Reading a nanobody interface on a sigma factor, one variant at a time

The target is a sigma-70 family RNA polymerase sigma factor from Microbacteriaceae, possibly one domain of it: MSEALTSVTEPGKTVQARAEEVIRREAPALLAYFERRTPPSDAPDLLGETLLVAWRRAASLPADDQAARMWLFGVARRVLSTYRRGNIRRQALVERLRVERAAAPTPSPYDSELSLALAELAPIDSEIIRLLHWDGFTLLEIAQHLGRPAGTIRSRYSRARTALRARLE
The binder is a nanobody of 117 residues, and this is the first baseline: EVQLVESGGGLVQPGGSLRLSCVGSGRTYLVIYMGWYRQAPGQEPEFLARIGRNGRADYADSVKGRFTISRDLAKSTVYLQMDYLKPEDTAVYYCNARHLLYPDDAWGQGTQVTVSS

Predicted starting complex, target first:
């Protein structure tokens, strides 16, 4: 009783108020994160799922703002992974029903030169560049986010830069 | 490849304000972030602030609360608003940009800020 009680505030209200503040602050960055990794029409739903998890798990949100951001992007990454597994199953079914390959979809006229070059890199290398260039991660934060050694992220980034230079020059 | 030009420096009294600007040109779509450093005579360069493409800013503790970085991505321009200036803020202020493809940052020529009565 005494451990959990303060007469002015309920613990859940303070925790929920903090979560709302962090969610409001980070939502635009999380939306942009999804928009860069999925069809734009799917990004709002993935953001909504991410924010709902964050709201439900508000007590787990770190007190430090930078740690809270990293935690939120961790949730976003898991939501994206689940989304991609659903798409993989759907695409596998479509491929199984086909007689021959359909023509590849025409690239969007709004694809940037950088985004096209990224599509030719290994998936992890493309993600390192996206996290760095658009999502504002440092290489150390990328290593933490992806669960990889910092040295590995640095060496892959160096090689990715070389490959991108060759394509963009 | 990316060129940076600072402006807005000058002489100001203690307690005053200045706004620095840094205009980038060239292939600025490859810039990860832009920022500000300063260097007083006989001292090592000091990081002040930087801002990424997503608008997130980081500040050195020494200037937090007094300096504000902002940017206009469309103009490839970054600004440093400096308030409550003190004599120890006297330095040459440099803009820099971290390039996605090259390990070396781009640097401007610097602009002098002098805080004196």

Sigma factors guide bacterial RNA polymerase to promoters. Residues in both chains are numbered sequentially along the sequences shown. The structures and the binding outcomes here are all calculated, and only experiments could confirm them.

The target's site is mostly helical, with a short loop at Gly136, Phe137 and Thr138. It mixes three kinds of surface: a nonpolar one that includes Leu114, Ile129, Leu132, Leu164 and Leu168; acidic residues such as Glu26, Asp111, Glu113 and Glu141; and basic ones such as Arg69, Arg161 and Arg165.

The first baseline meets this site with all three of its loops. In CDR1, binder Tyr29 hydrogen-bonds to target Glu113, and Ile32 rests on target Leu132. In CDR2, Arg53 lies against target His133, Asn54 hydrogen-bonds to the backbone of target Asp135, and Arg56 stacks on target Arg69 despite the like charge. In CDR3, Leu100 and Leu101 cover the nonpolar surface, and Tyr102 lies on target Arg165.

Evaluated: p.Leu30Tyr, p.Arg53Asn and p.Pro103Asp. This variant is predicted to bind about as strongly as the baseline, which stays unchanged. In CDR1, Leu30 only grazes the target, whereas Tyr30 hydrogen-bonds to target Glu113 and packs on target Leu168. In CDR2, Asn53 exchanges packing on target His133 for a hydrogen bond to that residue's backbone. In CDR3, Asp103 forms a salt bridge with target Arg161. Tyr29 moves its hydrogen bond from target Glu113 to Asp111. The contacts do not explain why these additions bring no net gain.

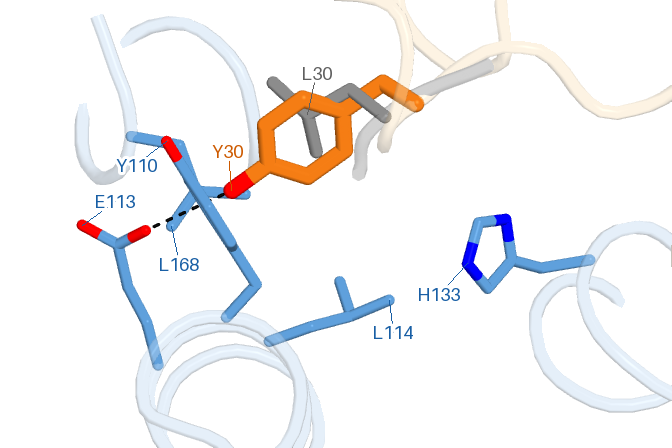
Close-up of p.Leu30Tyr, with the old side chain in gray, the new one in orange and target residues Tyr110, Glu113, Leu114, His133 and Leu168 in blue. Throughout, dashed lines are the polar contacts of just the one model drawn; a bond that most other predictions lack is treated as absent in the text.

Here is my read on p.Gly52Arg, p.Arg53Asn and p.Asn54His, all in CDR2: probably a loss in predicted affinity, so the baseline stays. Gly52 has no steady contact, while Arg52 packs on target Gly136. Asn53 hydrogen-bonds to target His133, including its backbone. His54 packs on target Asp135 and Gly136 but gives up Asn54's hydrogen bond to the backbone of Asp135. That lost bond may contribute, though the contacts as a whole do not clearly explain the result.

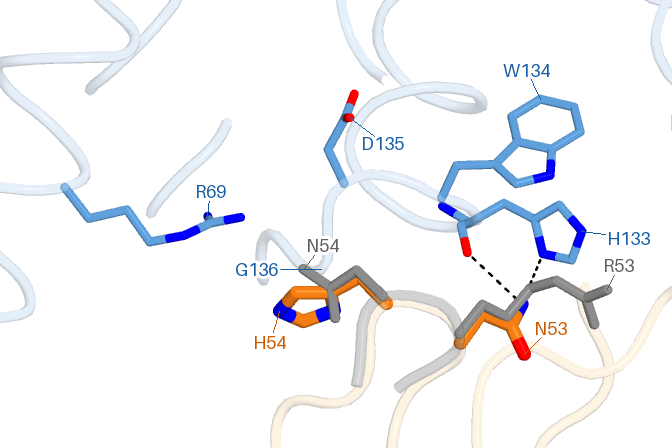
Close-up of p.Asn54His and p.Arg53Asn, with target residues Arg69, His133, Trp134, Asp135 and Gly136.

Upon p.Gly52Arg, p.Arg53Asn and p.Ala57Thr, the complex is predicted to form more readily, and all three replacements enter the baseline. Arg52 now packs on target Gly136 and hydrogen-bonds to the backbone of Phe137. Asn53 again bonds to the backbone of target His133, and position 57 has no steady contact before or after. Elsewhere, binder Arg27 gains a salt bridge with target Glu169. The long, charged Arg52 plausibly helps by reaching the loop that glycine cannot, but the three replacements are not separated.

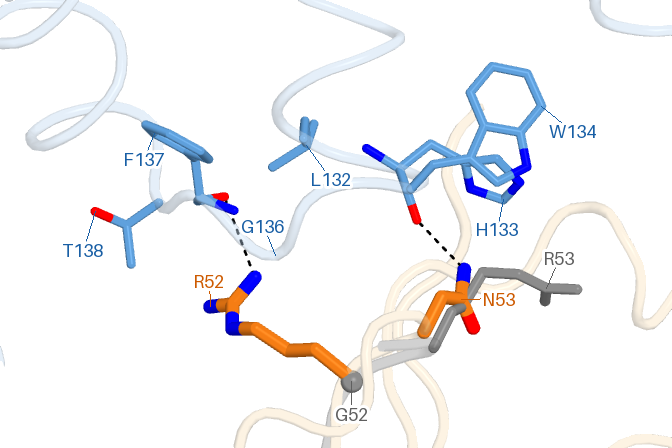
Close-up of p.Arg53Asn and p.Gly52Arg, with target residues Leu132, His133, Trp134, Gly136, Phe137 and Thr138.

On this prediction, p.Leu30Tyr, p.Asn54His and p.Gly55Asp together would make binding stronger, and all three join the baseline. Tyr30 packs on target Leu168, which Leu30 did not do steadily. His54 packs on target Ala29 and Asp135 and hydrogen-bonds to the backbone of Trp134, where Asn54 had bonded to the backbone of Asp135. Asp55 makes no steady contact. Arg27 loses its salt bridge with target Glu169, so the gain comes at a cost. The broader aromatic rings at 30 and 54 may help cover the surface, though their shares cannot be told apart.

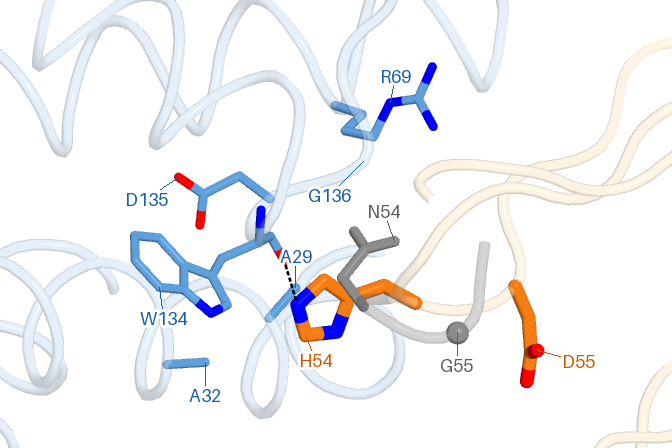
Close-up of p.Asn54His and p.Gly55Asp, with target residues Ala29, Ala32, Arg69, Trp134, Asp135 and Gly136.

By the model's reckoning, the p.Arg56Gln, p.Arg98Val and p.Leu100Phe variant is a far weaker binder than the baseline, which stays. In the baseline, Arg56 forms a salt bridge with target Glu26 and packs on Arg69. Gln56 keeps the packing and hydrogen-bonds to target Gln66 and Arg69, but it has no charge to pair with Glu26, a likely part of the loss. Val98 removes a like charge near target Arg161. Phe100 still covers target Leu114 and Ile129, yet loses Leu132 and its backbone hydrogen bond to Tyr157.

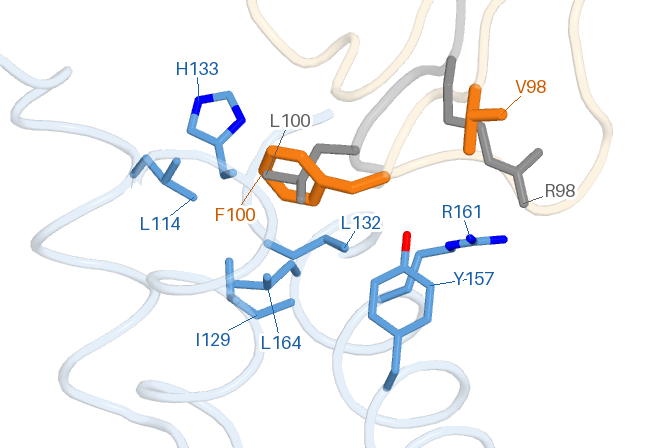
Close-up of p.Leu100Phe and p.Arg98Val, with target residues Leu114, Ile129, Leu132, His133, Tyr157, Arg161 and Leu164.

Against the target, the p.Arg27Val, p.Tyr29Trp and p.Asn53Thr variant is predicted to perform far worse than the baseline, which is kept. Tyr29 packs on target Tyr110 and His133 and hydrogen-bonds to Asp111; Trp29 keeps only the Tyr110 contact. Arg27 had touched Tyr110 lightly, and Val27 has no steady contact. Thr53 hydrogen-bonds to the backbone of target His133 and packs on Trp134, so it looks sound. The larger tryptophan, without tyrosine's hydroxyl, may fit position 29 poorly.

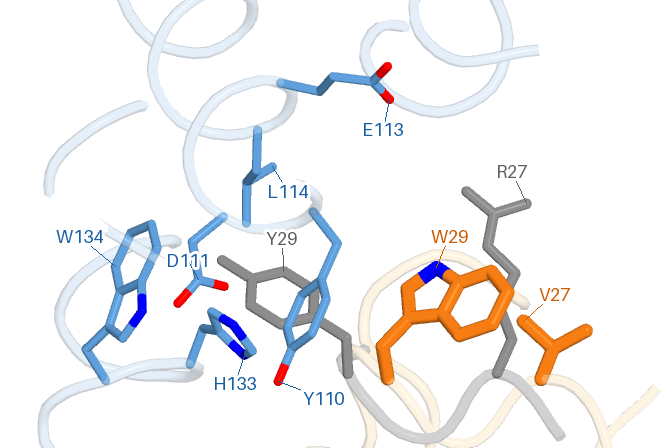
Close-up of p.Tyr29Trp and p.Arg27Val, with target residues Tyr110, Asp111, Glu113, Leu114, His133 and Trp134.

Evaluated: p.Arg52Thr, p.His54Phe and p.Tyr102Phe. This variant is predicted to bind far more weakly than the baseline, which stands. Arg52 had a salt bridge with target Glu141 and a hydrogen bond to the backbone of Gly136; Thr52 only packs on Gly136. Phe54 packs on target Trp134 but loses the hydrogen bond to its backbone. Phe102 still packs on target Arg165 but no longer hydrogen-bonds to Glu169. The shared theme is lost polar contact, which probably matters on so charged a surface.

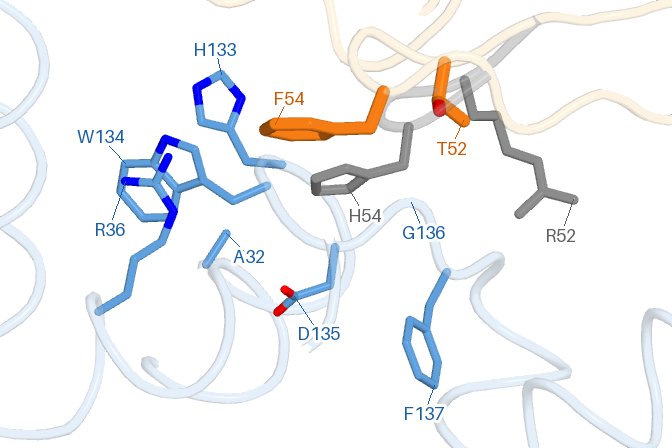
Close-up of p.His54Phe and p.Arg52Thr, with target residues Ala32, Arg36, His133, Trp134, Asp135, Gly136 and Phe137.

Here is my read on p.Arg52Lys, p.His54Glu and p.Tyr102Leu: probably a large loss in predicted affinity, with the baseline unchanged. Lys52 keeps the positive charge but only brushes target Gly136, Thr138 and Glu141. Glu54 retains packing on target Ala29 and loses its contacts with Trp134 and Asp135. Leu102 packs on target Arg165 without the hydrogen bond to Glu169. A negative side chain at 54 is plausibly unwelcome close to acidic Asp135.

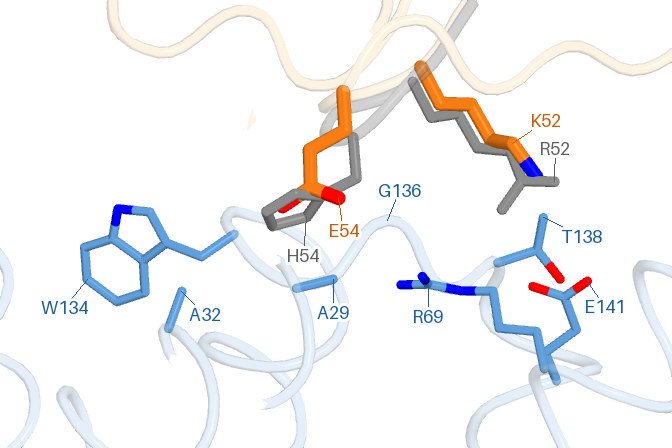
Close-up of p.Arg52Lys and p.His54Glu, with target residues Ala29, Ala32, Arg69, Trp134, Gly136, Thr138 and Glu141.

Upon p.Tyr30Leu, p.Ile32Arg and p.Arg56Gly, the complex is predicted to form far less readily, so the baseline remains. Gly56 has no side chain to reach target Glu26 or Arg69, and both contacts vanish, a likely contributor. Leu30 packs on target Leu114 instead of Leu168. Arg32 still lies on target Leu132 but leaves His133. Tyr29 swaps its hydrogen bond from target Asp111 to Glu113, which evidently does not rescue the variant.

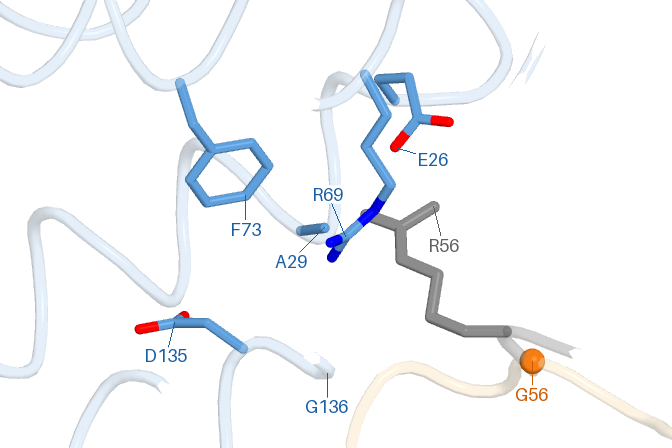
Close-up of p.Arg56Gly, with target residues Glu26, Ala29, Arg69, Phe73, Asp135 and Gly136.

On this prediction, p.Tyr30Leu, p.Arg56Gly and p.Pro103Asp would make binding far weaker, and the baseline holds. Leu30 now only skims target Leu114 and Leu168, and Gly56 again leaves Glu26 and Arg69 without a partner. Asp103 does form a salt bridge with target Arg161, which Pro103 merely touched. One new charge pair at the edge of CDR3 seems unable to offset what is lost in the other loops.

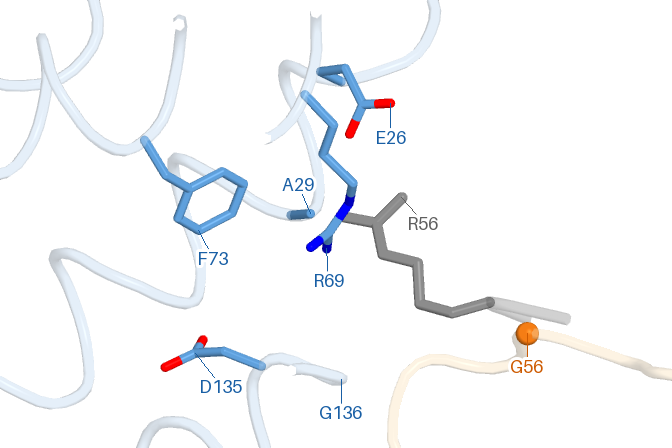
Close-up of p.Arg56Gly, with target residues Glu26, Ala29, Arg69, Phe73, Asp135 and Gly136.

By the model's reckoning, the p.Arg27Gly, p.Asp58Glu and p.Leu101Pro variant is a far weaker binder than the baseline, which is retained. No trustworthy complex emerges, so its new contacts cannot be read. In the baseline, Leu101 packs on target Leu164 and Leu168, and its backbone hydrogen-bonds to Arg165. Arg27 and Asp58 touch the target only lightly. Proline restricts the backbone, which may disturb the loop at 101.

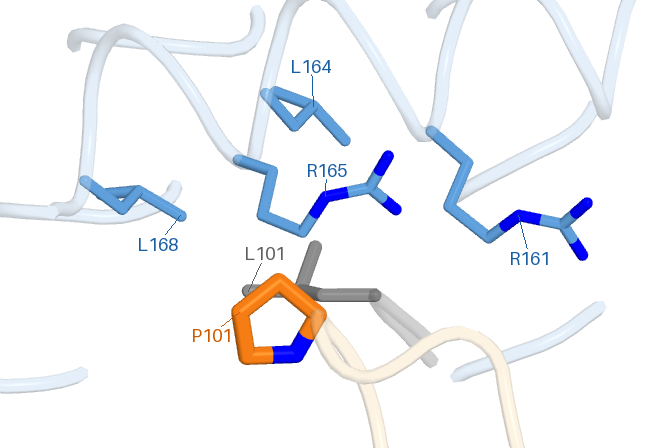
Close-up of p.Leu101Pro, with the variant laid onto the earlier design's pose and target residues Arg161, Leu164, Arg165 and Leu168.

Against the target, the p.Tyr29Arg, p.Tyr30Phe and p.Leu101Val variant is predicted to perform far worse than the baseline, which stays in place. Arg29 still packs on target Tyr110 and bonds to Ser108, but loses Asp111 and His133. Phe30 shifts to target Tyr110 and Leu114. Val101 keeps its backbone hydrogen bond to target Arg165 and packs on Leu164. Neither 30 nor 101 now packs on target Leu168, and that uncovered nonpolar patch may be part of the cost.

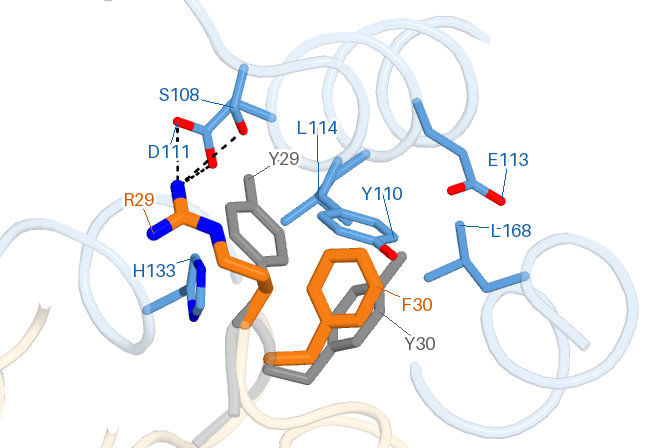
Close-up of p.Tyr29Arg and p.Tyr30Phe, with target residues Ser108, Tyr110, Asp111, Glu113, Leu114, His133 and Leu168.

Evaluated: p.Tyr29Phe, p.Arg52Tyr and p.Tyr102Lys. This variant is predicted to bind far more weakly than the baseline, which does not change. Phe29, lacking the hydroxyl, loses the hydrogen bond to target Asp111 and packs on Leu114. Tyr52 packs on target Gly136 but cannot form the salt bridge with Glu141. Arg56 turns to Glu141 instead and abandons Glu26. Lys102 only brushes target Arg161 and Arg165, where like charges probably repel.

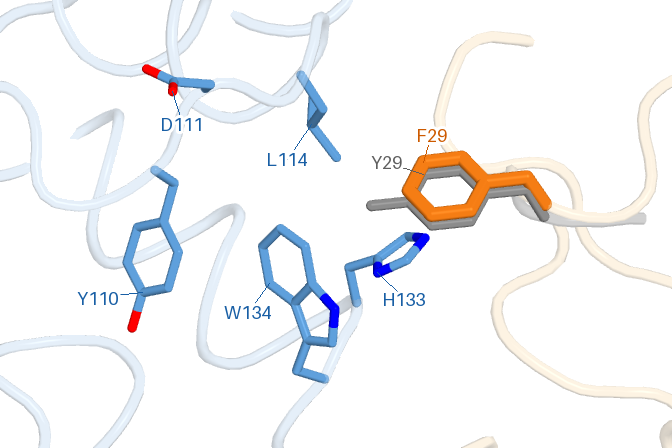
Close-up of p.Tyr29Phe, with target residues Tyr110, Asp111, Leu114, His133 and Trp134.

Here is my read on p.Tyr30Lys, p.Arg52Ser and p.Tyr102Asp: probably a large loss in predicted affinity, and the baseline is kept. The model gives no reliable placement, so only the old contacts can be discussed. These are Tyr30 on target Leu168, Arg52 with Glu141 and the Gly136 loop, and Tyr102 with Arg165 and Glu169. Serine is short and uncharged, so it probably cannot replace Arg52's reach.

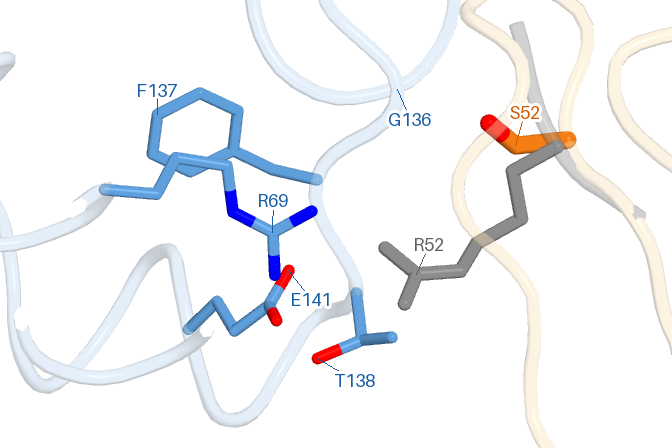
Close-up of p.Arg52Ser, with the variant laid onto the earlier design's pose and target residues Arg69, Gly136, Phe137, Thr138 and Glu141.

Upon p.Tyr29Met, p.Tyr30Met and p.Arg56Leu, the complex is predicted to form far less readily, leaving the baseline as it is. Met29 packs on target Tyr110 but loses His133 and the hydrogen bond to Asp111. Met30 only skims target His133 and Leu168. Leu56 packs on target Arg69 and Gly136 without the salt bridge to Glu26. Greasy side chains keep some packing here, but they cannot supply the lost polar contacts, a plausible reason for the drop.

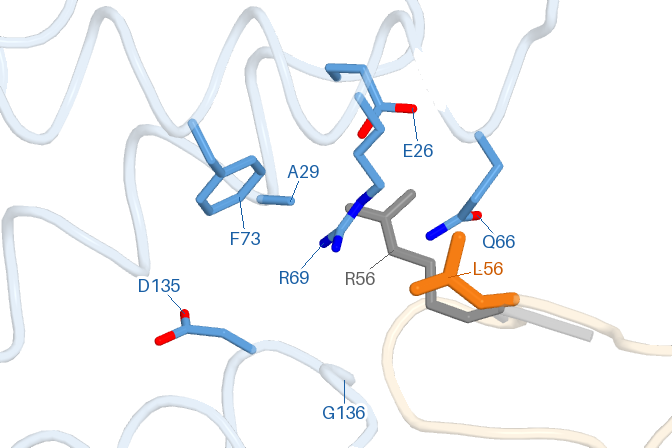
Close-up of p.Arg56Leu, with target residues Glu26, Ala29, Gln66, Arg69, Phe73, Asp135 and Gly136.

On this prediction, p.Arg52Asp, p.Arg98Lys and p.Leu100Thr would make binding far weaker, and the baseline is again unchanged. The variant's pose is too uncertain to interpret. In the baseline, Leu100 sits among target Leu114, Ile129, Leu132 and His133, and Arg98 lies near like-charged Arg161. Asp52 would put a negative charge where Arg52 had paired with target Glu141, and Thr100 is smaller and more polar than leucine; either could hurt.

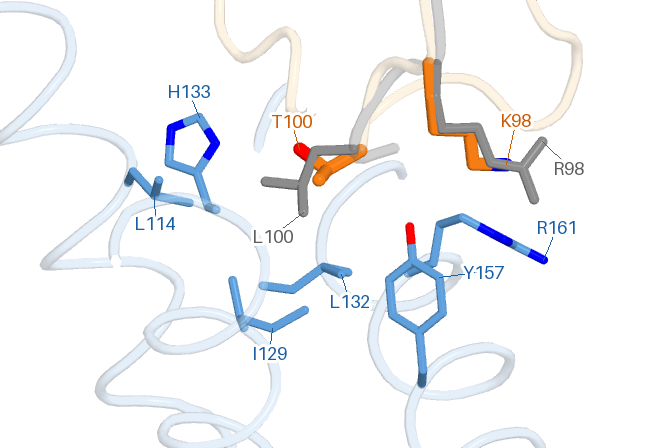
Close-up of p.Leu100Thr and p.Arg98Lys, with the variant laid onto the earlier design's pose and target residues Leu114, Ile129, Leu132, His133, Tyr157 and Arg161.

The overall best is therefore the baseline carrying p.Leu30Tyr, p.Gly52Arg, p.Arg53Asn, p.Asn54His, p.Gly55Asp and p.Ala57Thr, predicted to bind far better than the first design: EVQLVESGGGLVQPGGSLRLSCVGSGRTYYVIYMGWYRQAPGQEPEFLARIRNHDRTDYADSVKGRFTISRDLAKSTVYLQMDYLKPEDTAVYYCNARHLLYPDDAWGQGTQVTVSS

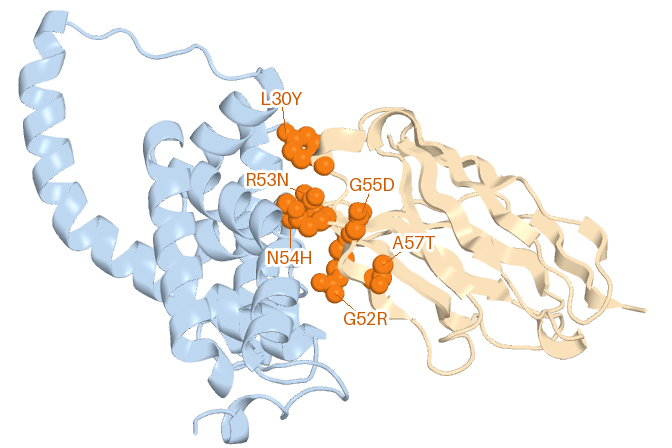
The whole final complex, with the target pale blue, the binder pale orange and the side chains that differ from the start shown as orange spheres.

What does this target want from a binder? The predictions favor arginine at binder positions 52 and 56, where it can pair with target Glu141 and Glu26. Every variant that replaces either arginine of the best design is predicted to be far weaker, even with lysine at 52 or glutamine at 56. Position 29 favors tyrosine, which combines packing on target Tyr110 and His133 with a hydrogen bond to Asp111. Tyrosine at 30 suits target Leu168, and histidine at 54 suits the Trp134 and Asp135 region, although histidine also appears in one weaker variant.

In CDR3, the predictions favor leucine at 100 and 101 against the nonpolar surface, and tyrosine at 102, which packs on target Arg165 and hydrogen-bonds to Glu169. Things to avoid are proline at 101, a positive charge at 102, a negative one at 52 or 54, and purely greasy replacements at 29 or 56. An added salt bridge at 103 is no guarantee of a gain. Because replacements always came in threes, each of these lessons is a lean rather than a proof, and positions 55 and 57, which make no steady contact, remain unexplained.